Tuning a nanobody against an NADPH-dependent FMN reductase-like protein

The target is an NADPH-dependent FMN reductase-like domain-containing protein from unclassified Armatimonadota.

Target sequence, possibly one domain of the protein: MHILGLAGSARRESLNRHLLKYLLGEIQSRGHQTETFEFSEVPLPLYDGDLEAESGLPDEVLQLRSAILAADAVVITSPEFNASITPLLKNAIDWASRTDQETGQANVWAGKVVMLAGASPGGLGGLRALRVVREVLNEVMAITVPQQVSVGGGLSAYGPDGQLANERTKALSDGAITAFLQMAERLKA

Starting nanobody, numbered sequentially along the chain: QVQLQESGGGLVQAGGSLRLSCAASGRTLSFYVMGWFRQAPGKEREFVAAVNARGDSTYYADSVKGRFTISRDNAKNTVFLQMNSLKPEDTAVYYCAGRPDYDVTLTGKRRIYWGKGTQVTVSS

This is the structural model for those sequences.
């Protein structure tokens, strides 16, 4: 399958970009193709209904929509901003949910299988933000799997080989990936 | 902004082969439908071939079907056109083209990003 990764932060040195790379590496080791959409390289303008009405979907938004449409499933990692979704991720979800008036292509989130993950320096791994992200994705009709990955302790969560060092955390991560891939496979047909 | 640069054009005898390449900079092509167009002197630019972002769906003009093959290498950010059994009527400037889209067609009102073109001349 083709699996797309989205990090809810554009910062180069973010725990959530590190976690995304880890999860996509594990998915790739299982024989799937992976790709990352890099918001730092393809920055989206802030959603603006007047911009959309005057100019349609920006090229950067069309690139994001193309990536989502081509993917069998999506992994989203998100940091916690004020116990909630980041401005970057909310903006990306909003733009990609619009109908493309030039082609008639509707909301690209509808029916898309999604796995959520979060990382933090503290112990919670962004759990409160993931609840909000889940609610937003439900509104745009995505299929977010119940299993999610939360990684606390920052970069110390990883051993010298780049694997999650805590065996329980690794087992939960592996289980979440398995459930995510199984759901995507079943709904692809 | 994506910038496209073609190479591999030249003079070839009828029945011969050429391989065109199109390298991109500025953006990854992974989210782009890519294709080739051509323009002969005194004629309108015409569609030749397209490939979707994944590289698993292709579309060809009837005039080149069975002779030309479009492919892409997203890791190298490059698109190819293999041209076999060339005819004098294939003589044209060949343009690499792309836009962010899921559909394999490069038609419609939305902006297309164009390369500079590479000359292909097929002598009889």
């Amino acid at each position: 399958m083709h699996i797309l990764g989205l990090a809810g932060s554009a910062r180069r040195e973010s725990l959530n970009r590190h976690l995304l790379k880890y999860l996509l590496g594990e998915i790739q080791s299982r024989g799937h193709q992976t790709e990352t959409f890099e918001f730092s390289e393809v920055p989206l303008p802030l959603y603006d209904g007047d911009l959309e009405a005057e100019s349609g979907l920006p090229d950067e938004v069309l690139q994001l929509r193309s990536a989502i449409l081509a993917a069998d499933a999506v992994v989203i990692t998100s940091p916690e901003f004020n116990a909630s979704i980041t401005p970057l991720l909310k903006n990306a979800i909003d733009w990609a949910s619009r109908t493309d008036q030039e082609t008639g292509q509707a909301n690209v989130w509808a029916g898309k299988v999604v796995m959520l993950a979060g990382a933090s320096p503290g112990g919670l791994g962004g759990l409160r933000a993931l609840r909000v992200v889940r609610e937003v994705l439900n509104e745009v009709m995505a299929i977010t799997v119940p299993q999610q990955v939360s990684v606390g302790g920052g970069l110390s969560a990883y051993g010298p080989d780049g694997q999650l060092a805590n065996e329980r955390t690794k087992a939960l991560s592996d289980g979440a990936i398995t459930a995510f891939l199984q759901m995507a496979e079943r709904l692809k047909a | 902004q994506v910038q496209l640069q073609e190479s591999g054009g030249g003079l070839v005898q009828a029945g011969g082969s050429l391989r065109l390449s199109c390298a991109a900079s500025g953006r990854t092509l992974s989210f782009y439908v890519m294709g080739w167009f051509r323009q002969a002197p005194g004629k309108e630019r015409e569609f030749v071939a397209a490939v979707n972002a994944r590289g698993d769906s292709t579309y060809y003009a009837d005039s080149v079907k069975g002779r030309f093959t479009i492919s892409r290498d997203n890791a190298k950010n490059t698109v190819f056109l293999q041209m076999n059994s060339l005819k004098p009527e294939d003589t044209a400037v060949y343009y690499c083209a792309g836009r962010p889209d899921y559909d394999v067609t490069l038609t419609g009102k939305r902006r297309i990003y164009w390369g500079k073109g590479t000359q292909v001349t097929v002598s009889s």

Every complex here is a computer model, and every binding outcome is a prediction drawn from those models, not a measurement.

Mutant 1. What do D101E and R110Y do to the starting binder? Prediction: The effect is strongly negative. In CDR3, the backbone of D101 hydrogen-bonds to target S66, while R110 lies against target L62 and E102 and forms a salt bridge with target D100. Tyrosine has no positive charge to offer that acidic loop, a plausible cost, though the mutant has no reliable pose to check.

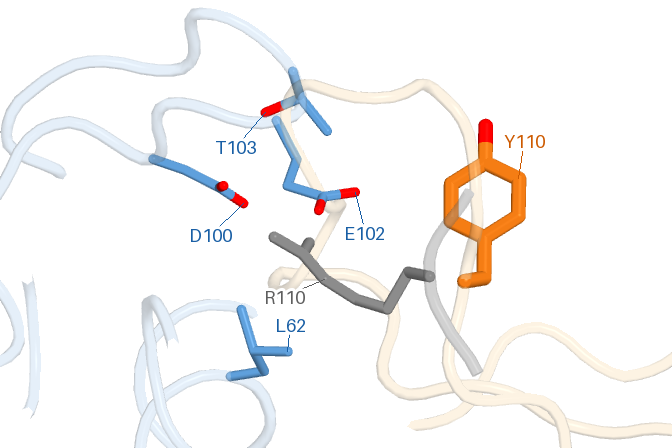
R110Y laid onto the earlier pose near target L62, D100 and E102, with the old side chain gray, the new one orange and target residues blue. Only one of the repeated predictions is pictured each time, with dashes for its possible hydrogen bonds; the text goes by what most predictions agree on, which may be fewer bonds.

Mutant 2. How does the binder fare with F31Y and R54Y? Prediction: It is less likely to bind, by the model, and its placement is uncertain. F31, in CDR1, nestles among target E35, F37, Q63 and A67, where an added hydroxyl may fit poorly. R54, in CDR2, rests on target H2 and A70, pairs with E35 and hydrogen-bonds to the A70 backbone. Tyrosine cannot keep the charge pairing.

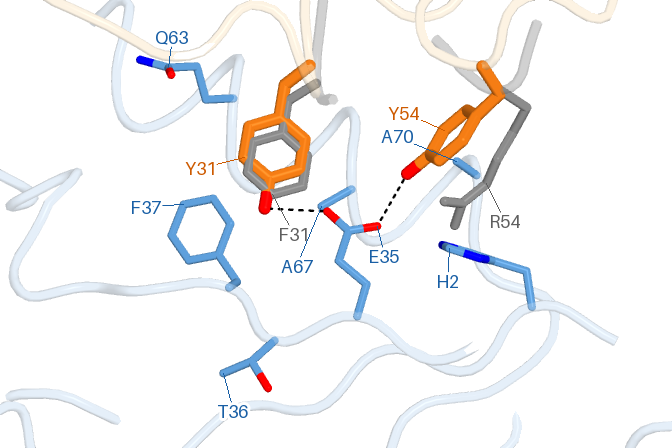
F31Y and R54Y beside target H2, E35, F37, Q63 and A70.

Mutant 3. What happens with Y32E and R54F? Prediction: The pair greatly diminishes binding, leaving no dependable pose. The binder's Y32, in CDR1, normally leans on target Q63. Glutamate swaps that ring for a negative charge near an already acidic surface, and phenylalanine at 54 can form neither arginine's salt bridge nor its hydrogen bond. Either loss could matter.

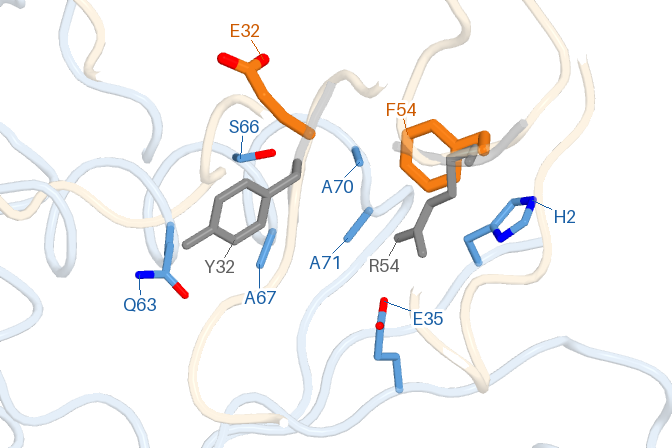
R54F and Y32E laid onto the earlier pose near target H2, E35, Q63 and A70.

Mutant 4. What comes of S30K with T105K? Prediction: The effect is positive, and both mutations enter the running best. In CDR1, S30 hydrogen-bonds to a target strand at E35. The longer, charged lysine lies along E35, forms a salt bridge with it and reaches the backbone of target T36, although binder R27 loses its hydrogen bond to the target's E41 backbone. Binder position 105, in CDR3, makes no lasting contact before or after, so K30 is the likelier contributor, but it is not tested alone.

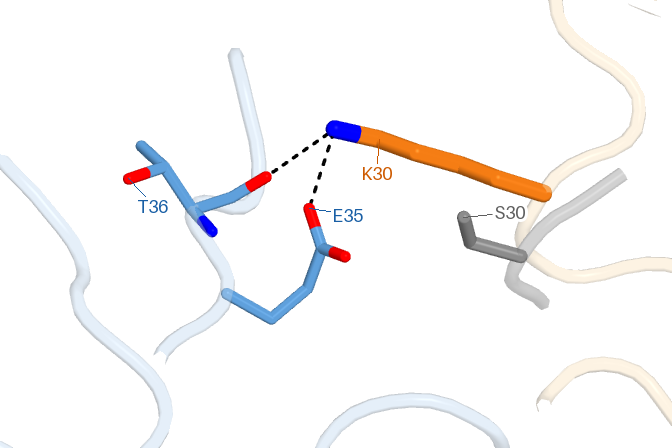
S30K beside target E35 and T36.

Mutant 5. How do K30A and R110I compare with the running best? Prediction: The mutant ranks far lower and finds no convincing pose. Alanine is too short for the binder's contacts with target E35 and T36, and isoleucine cannot replace the salt bridges that R110 now makes with target D100 and E102. Removing positive charge from both acidic patches probably explains the drop.

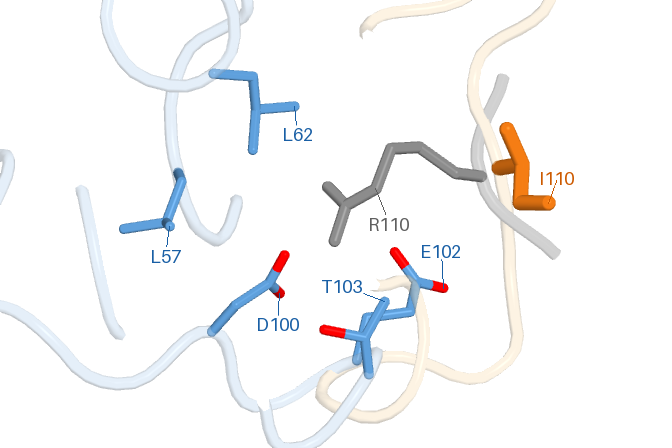
R110I laid onto the earlier pose near target L62, D100 and E102.

Mutant 6. What is the effect of P100S and Y113R, both in CDR3? Prediction: They are harmful. Binder P100 sits against D59, L62 and Q63 on a target helix; serine keeps the L62 and Q63 contacts and hydrogen-bonds to D59. Y113 both rests on and hydrogen-bonds to D59, whereas arginine forms a salt bridge there. Binder Y32 gains a hydrogen bond to D59 too. The new polar contacts may fail to repay the lost packing and proline's rigidity.

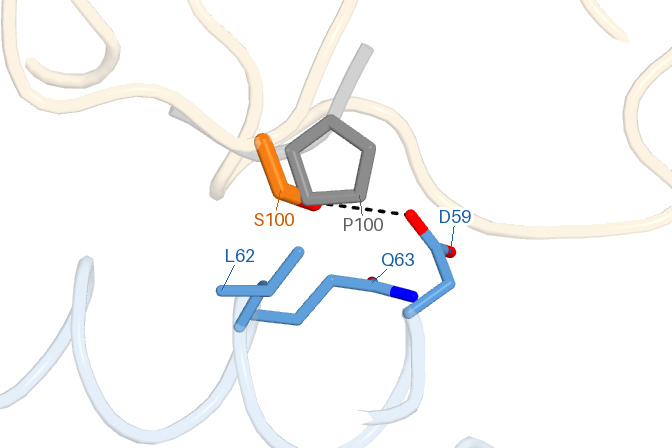
P100S beside target D59, L62 and Q63.

Mutant 7. Where do F31N and D101T leave the binder? Prediction: It is much less likely to bind, by the model, with no trustworthy pose. Small, polar asparagine cannot cover target F37 and A67 as F31 does. Binder D101 bonds to target S66 through its backbone, which threonine also has, so any cost there may come from altered loop shape.

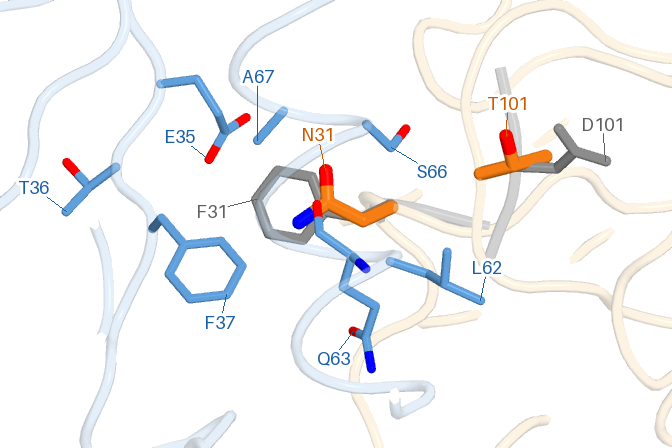
F31N and D101T laid onto the earlier pose near target F37, Q63, S66 and A67.

Mutant 8. What follows from F31T and Y102T? Prediction: Binding is sharply diminished. Both mutations replace a binder ring with a short side chain. F31 spans the target's E35–F37 strand and Q63–A67 helix, while Y102, in CDR3, lies on target L69 and Q105 and hydrogen-bonds to Q105. The pose is uncertain, but threonine seems unlikely to cover either patch.

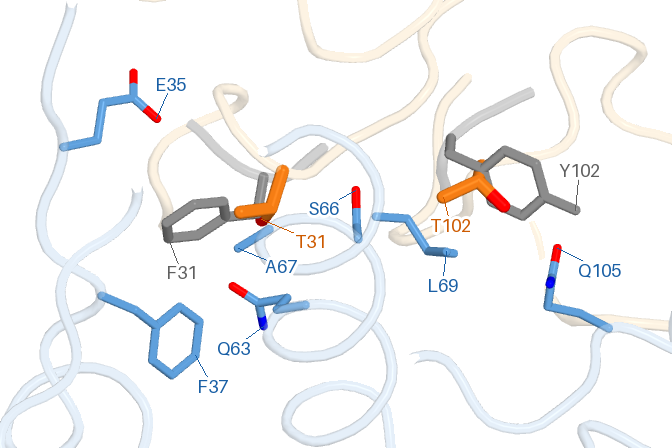
F31T and Y102T beside target F37, Q63, A67, L69 and Q105.

Mutant 9. What about Y102N with Y113H? Prediction: The pair is harmless, ranking about level with the running best, and is not carried forward. Binder N102 gives up target Q105 but stays against L69 and picks up S66. H113 keeps the hydrogen bond to target D59 without tyrosine's packing. This suggests that neither tyrosine is essential, and points toward position 31 in the previous mutant.

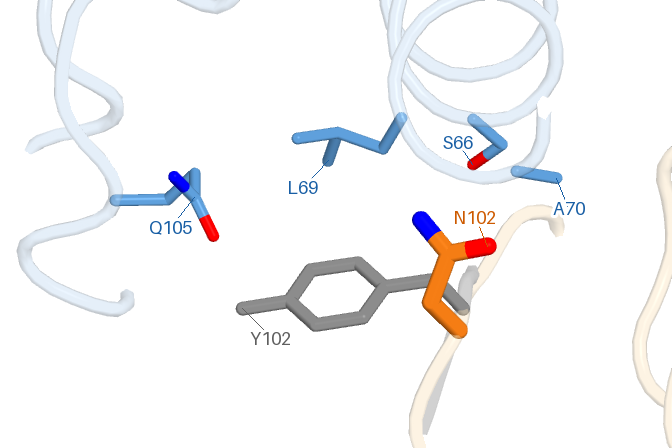
Y102N beside target S66, L69 and Q105.

Mutant 10. How does CDR1 respond to R27E and F31I? Prediction: The effect is very negative, and the model cannot place the binder with confidence. R27 only grazes target E60 and Q63, but glutamate would bring like charges together near E60. Isoleucine keeps position 31 hydrophobic, yet its branched shape may be a poor substitute for a flat ring against target F37.

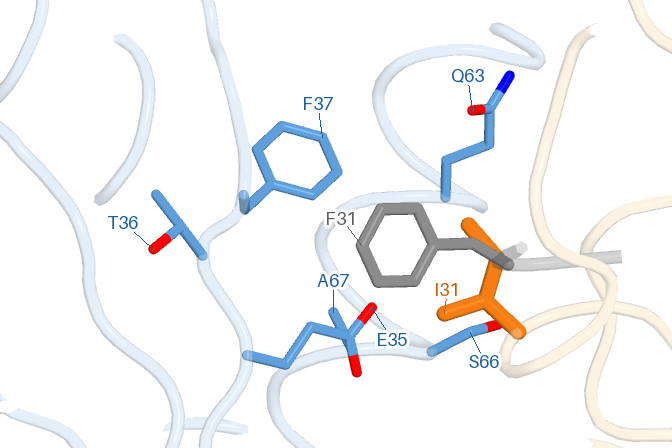
F31I beside target E35, F37, Q63 and A67.

Mutant 11. What do T28S and F31S do? Prediction: This mutant ranks much lower. Binder T28, in CDR1, brushes target V42 and Q63, and S28 makes no stable contact. S31 touches target Q63 and hydrogen-bonds to its backbone and to S66, but loses E35, F37 and A67. Binder K30 also lets go of E35 and T36, while the backbones of binder K109 and R110 gain hydrogen bonds to target E102. The F31 ring may therefore help hold its neighbor K30 on the strand.

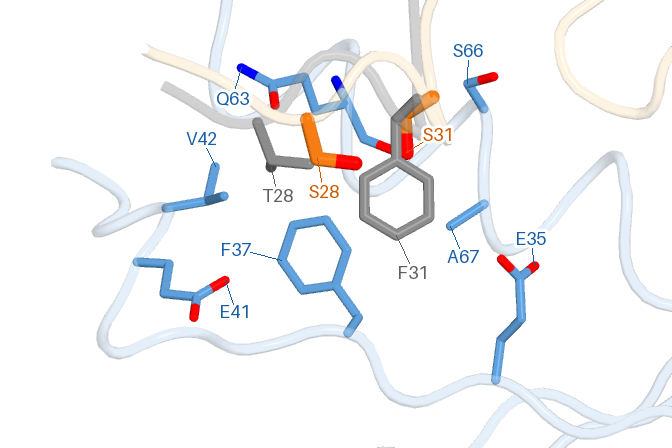
F31S and T28S beside target E35, F37, V42, Q63 and S66.

Mutant 12. How does F31N fare alongside R54K? Prediction: The combination is very harmful and yields no reliable pose. Asparagine again removes the binder's ring from target F37 and A67. Lysine preserves the charge at 54, but may not reproduce how arginine's flat tip rests on target H2 and bonds to the A70 backbone. Since both F31N mutants fall so far, this says little about lysine itself.

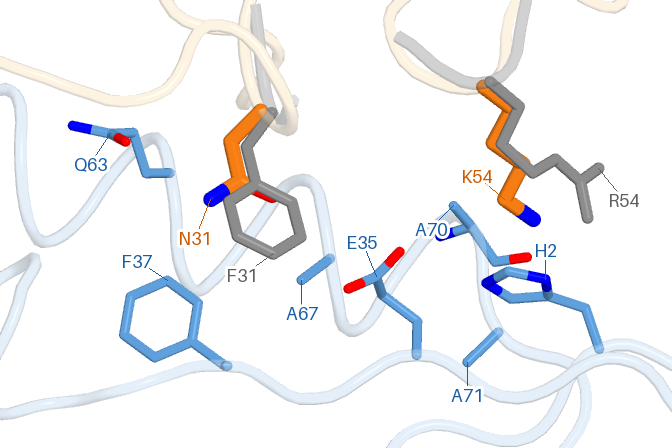
F31N and R54K laid onto the earlier pose near target H2, F37, A67 and A70.

Mutant 13. What is the result of T28V and P100K? Prediction: The binder is far less likely to bind, by the model, and its pose is unresolved. Valine is close in size to T28, which only skims the target. P100K looks more disruptive, putting a long, flexible chain where proline fits against target D59, L62 and Q63. As with serine, the lost ring may count for more than a possible bond to D59.

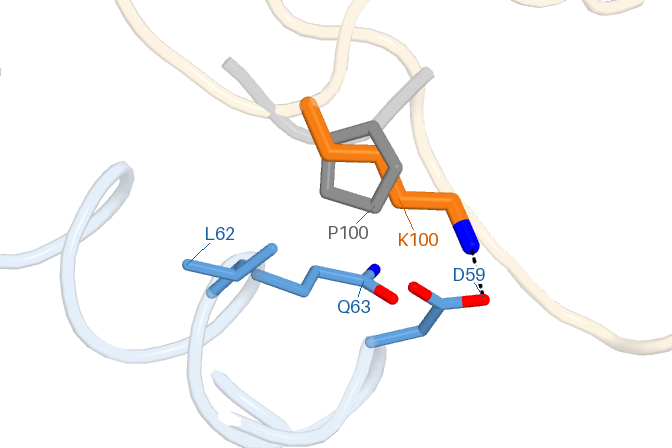
P100K beside target D59, L62 and Q63.

Mutant 14. What changes with A53T and I112L? Prediction: They boost binding, and both join the running best. Binder A53, in CDR2, has no consistent target contact, while the larger threonine lightly touches target S66 and A70. Position 112, in CDR3, makes no lasting contact with either side chain. A snugger fit to the helix is possible, but such faint contacts do not fully explain the gain.

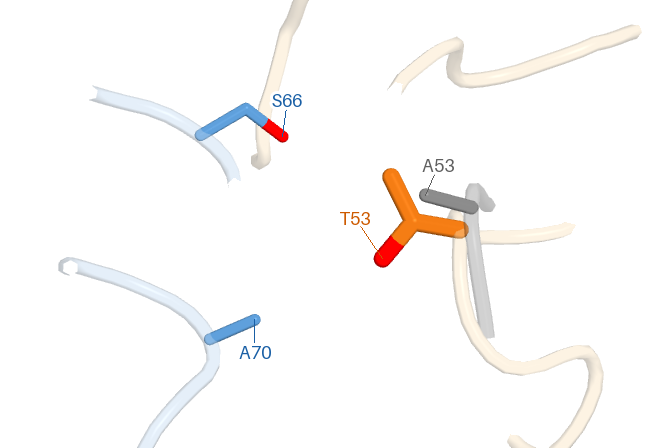
A53T beside target S66 and A70.

Mutant 15. How do Y102L and R110I perform? Prediction: Their effect is negative. Binder L102 leaves target L69 and Q105 and only grazes T103. I110 loses arginine's packing on target L62, salt bridge with D100 and backbone bond to E102, merely brushing E102. Binder R99 steps in to pair with target D100 and E102, and Y32 hydrogen-bonds to Q63, but K30 loses its bond to T36 and F31 slips off E35. The substitute salt bridges apparently do not make up for these losses.

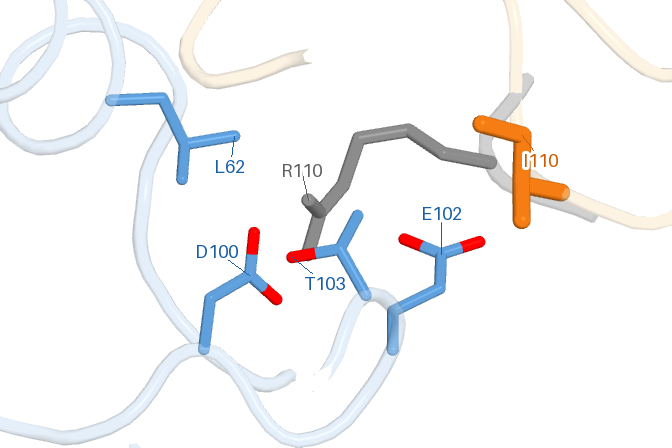
R110I beside target L62, D100 and E102.

Mutant 16. What happens with Y32K and T53R? Prediction: The mutant ranks far lower, without a credible pose. Lysine removes the binder's ring from target Q63, and arginine may be too bulky where T53 just meets target S66 and A70. Both charges tried at 32 occur in much poorer mutants, which suggests that packing matters more than charge there.

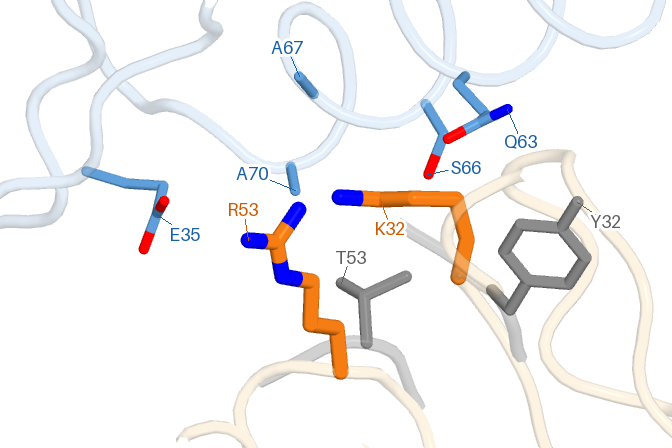
Y32K and T53R laid onto the earlier pose near target Q63, S66 and A70.

Mutant 17. Where does F31M with R110Y rank? Prediction: It ranks far below the running best, and no pose is well supported. Methionine is hydrophobic but lacks the binder ring's rigid face for target F37 and A67. Tyrosine at 110 again forfeits the salt bridge with target D100. Both positions look sensitive, so the loss cannot be assigned to either.

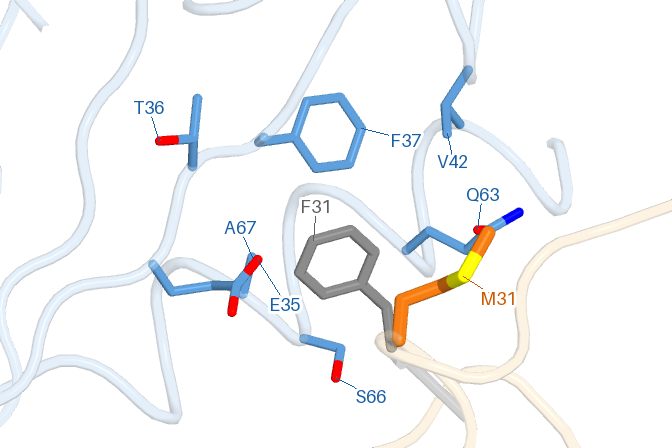
F31M laid onto the earlier pose near target E35, F37, Q63 and A67.

Mutant 18. What do Y102R and K109R do in CDR3? Prediction: They diminish binding. Binder Y102 lies against target L69 and Q105, whereas arginine only skims L69. At binder position 109, both side chains just brush target E102. Lost packing at 102 is the likelier cause, since asparagine, which stays against the helix, appears to be tolerated.

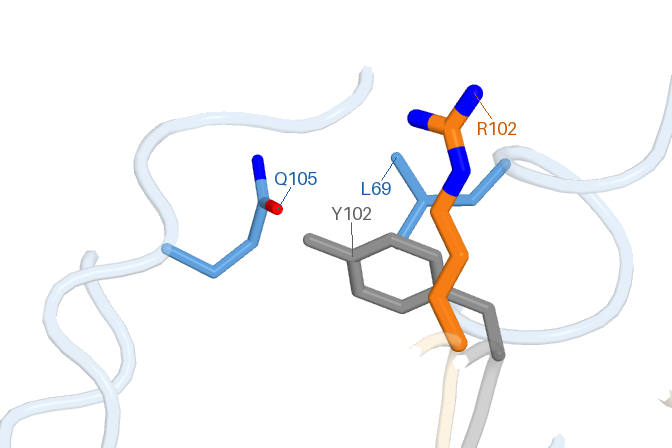
Y102R beside target L69 and Q105.

The best design overall is mutant 14, carrying S30K, A53T, T105K and I112L. It ranks far higher than the start in predicted binding, and its modeled interface is confident.

Final sequence: QVQLQESGGGLVQAGGSLRLSCAASGRTLKFYVMGWFRQAPGKEREFVAAVNTRGDSTYYADSVKGRFTISRDNAKNTVFLQMNSLKPEDTAVYYCAGRPDYDVKLTGKRRLYWGKGTQVTVSS

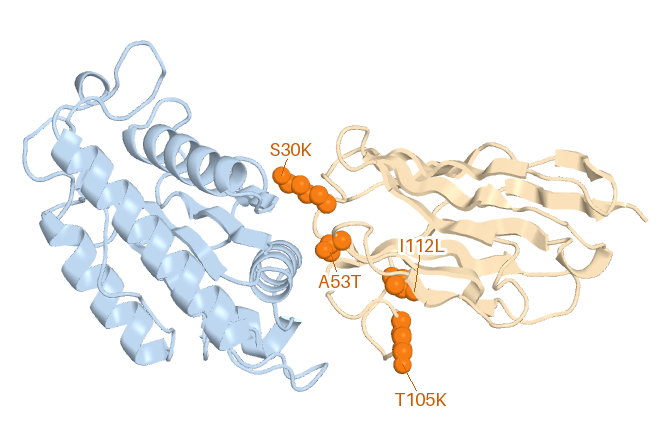
The final complex, with the target pale blue, the binder pale orange and side chains that differ from the start as orange spheres.

What does this target want from a binder? The predictions favor an aromatic center flanked by positive charges. Phenylalanine at binder position 31 fits among target E35, F37, Q63 and A67, and every mutant replacing it ranks lower, though always alongside another mutation. Around it, the models favor lysine at 30 for target E35 and T36, arginine at 110 for L62, D100 and E102, and arginine at 54 for H2 and the A70 backbone. Binder R27 adds a salt bridge with target E60 in the final model.

Along the target helix, the predictions favor close fit: binder Y32 on Q63, P100 on L62 and Q63, the D101 backbone bonded to S66, and a modest side chain such as threonine at 53. Position 102 seems to need tyrosine or asparagine resting on target L69, and 113 tyrosine or histidine hydrogen-bonding to target D59. The models disfavor replacing F31, removing the positive charges at 30, 54 or 110, and trading packed side chains for charged ones, even near the target's acidic residues.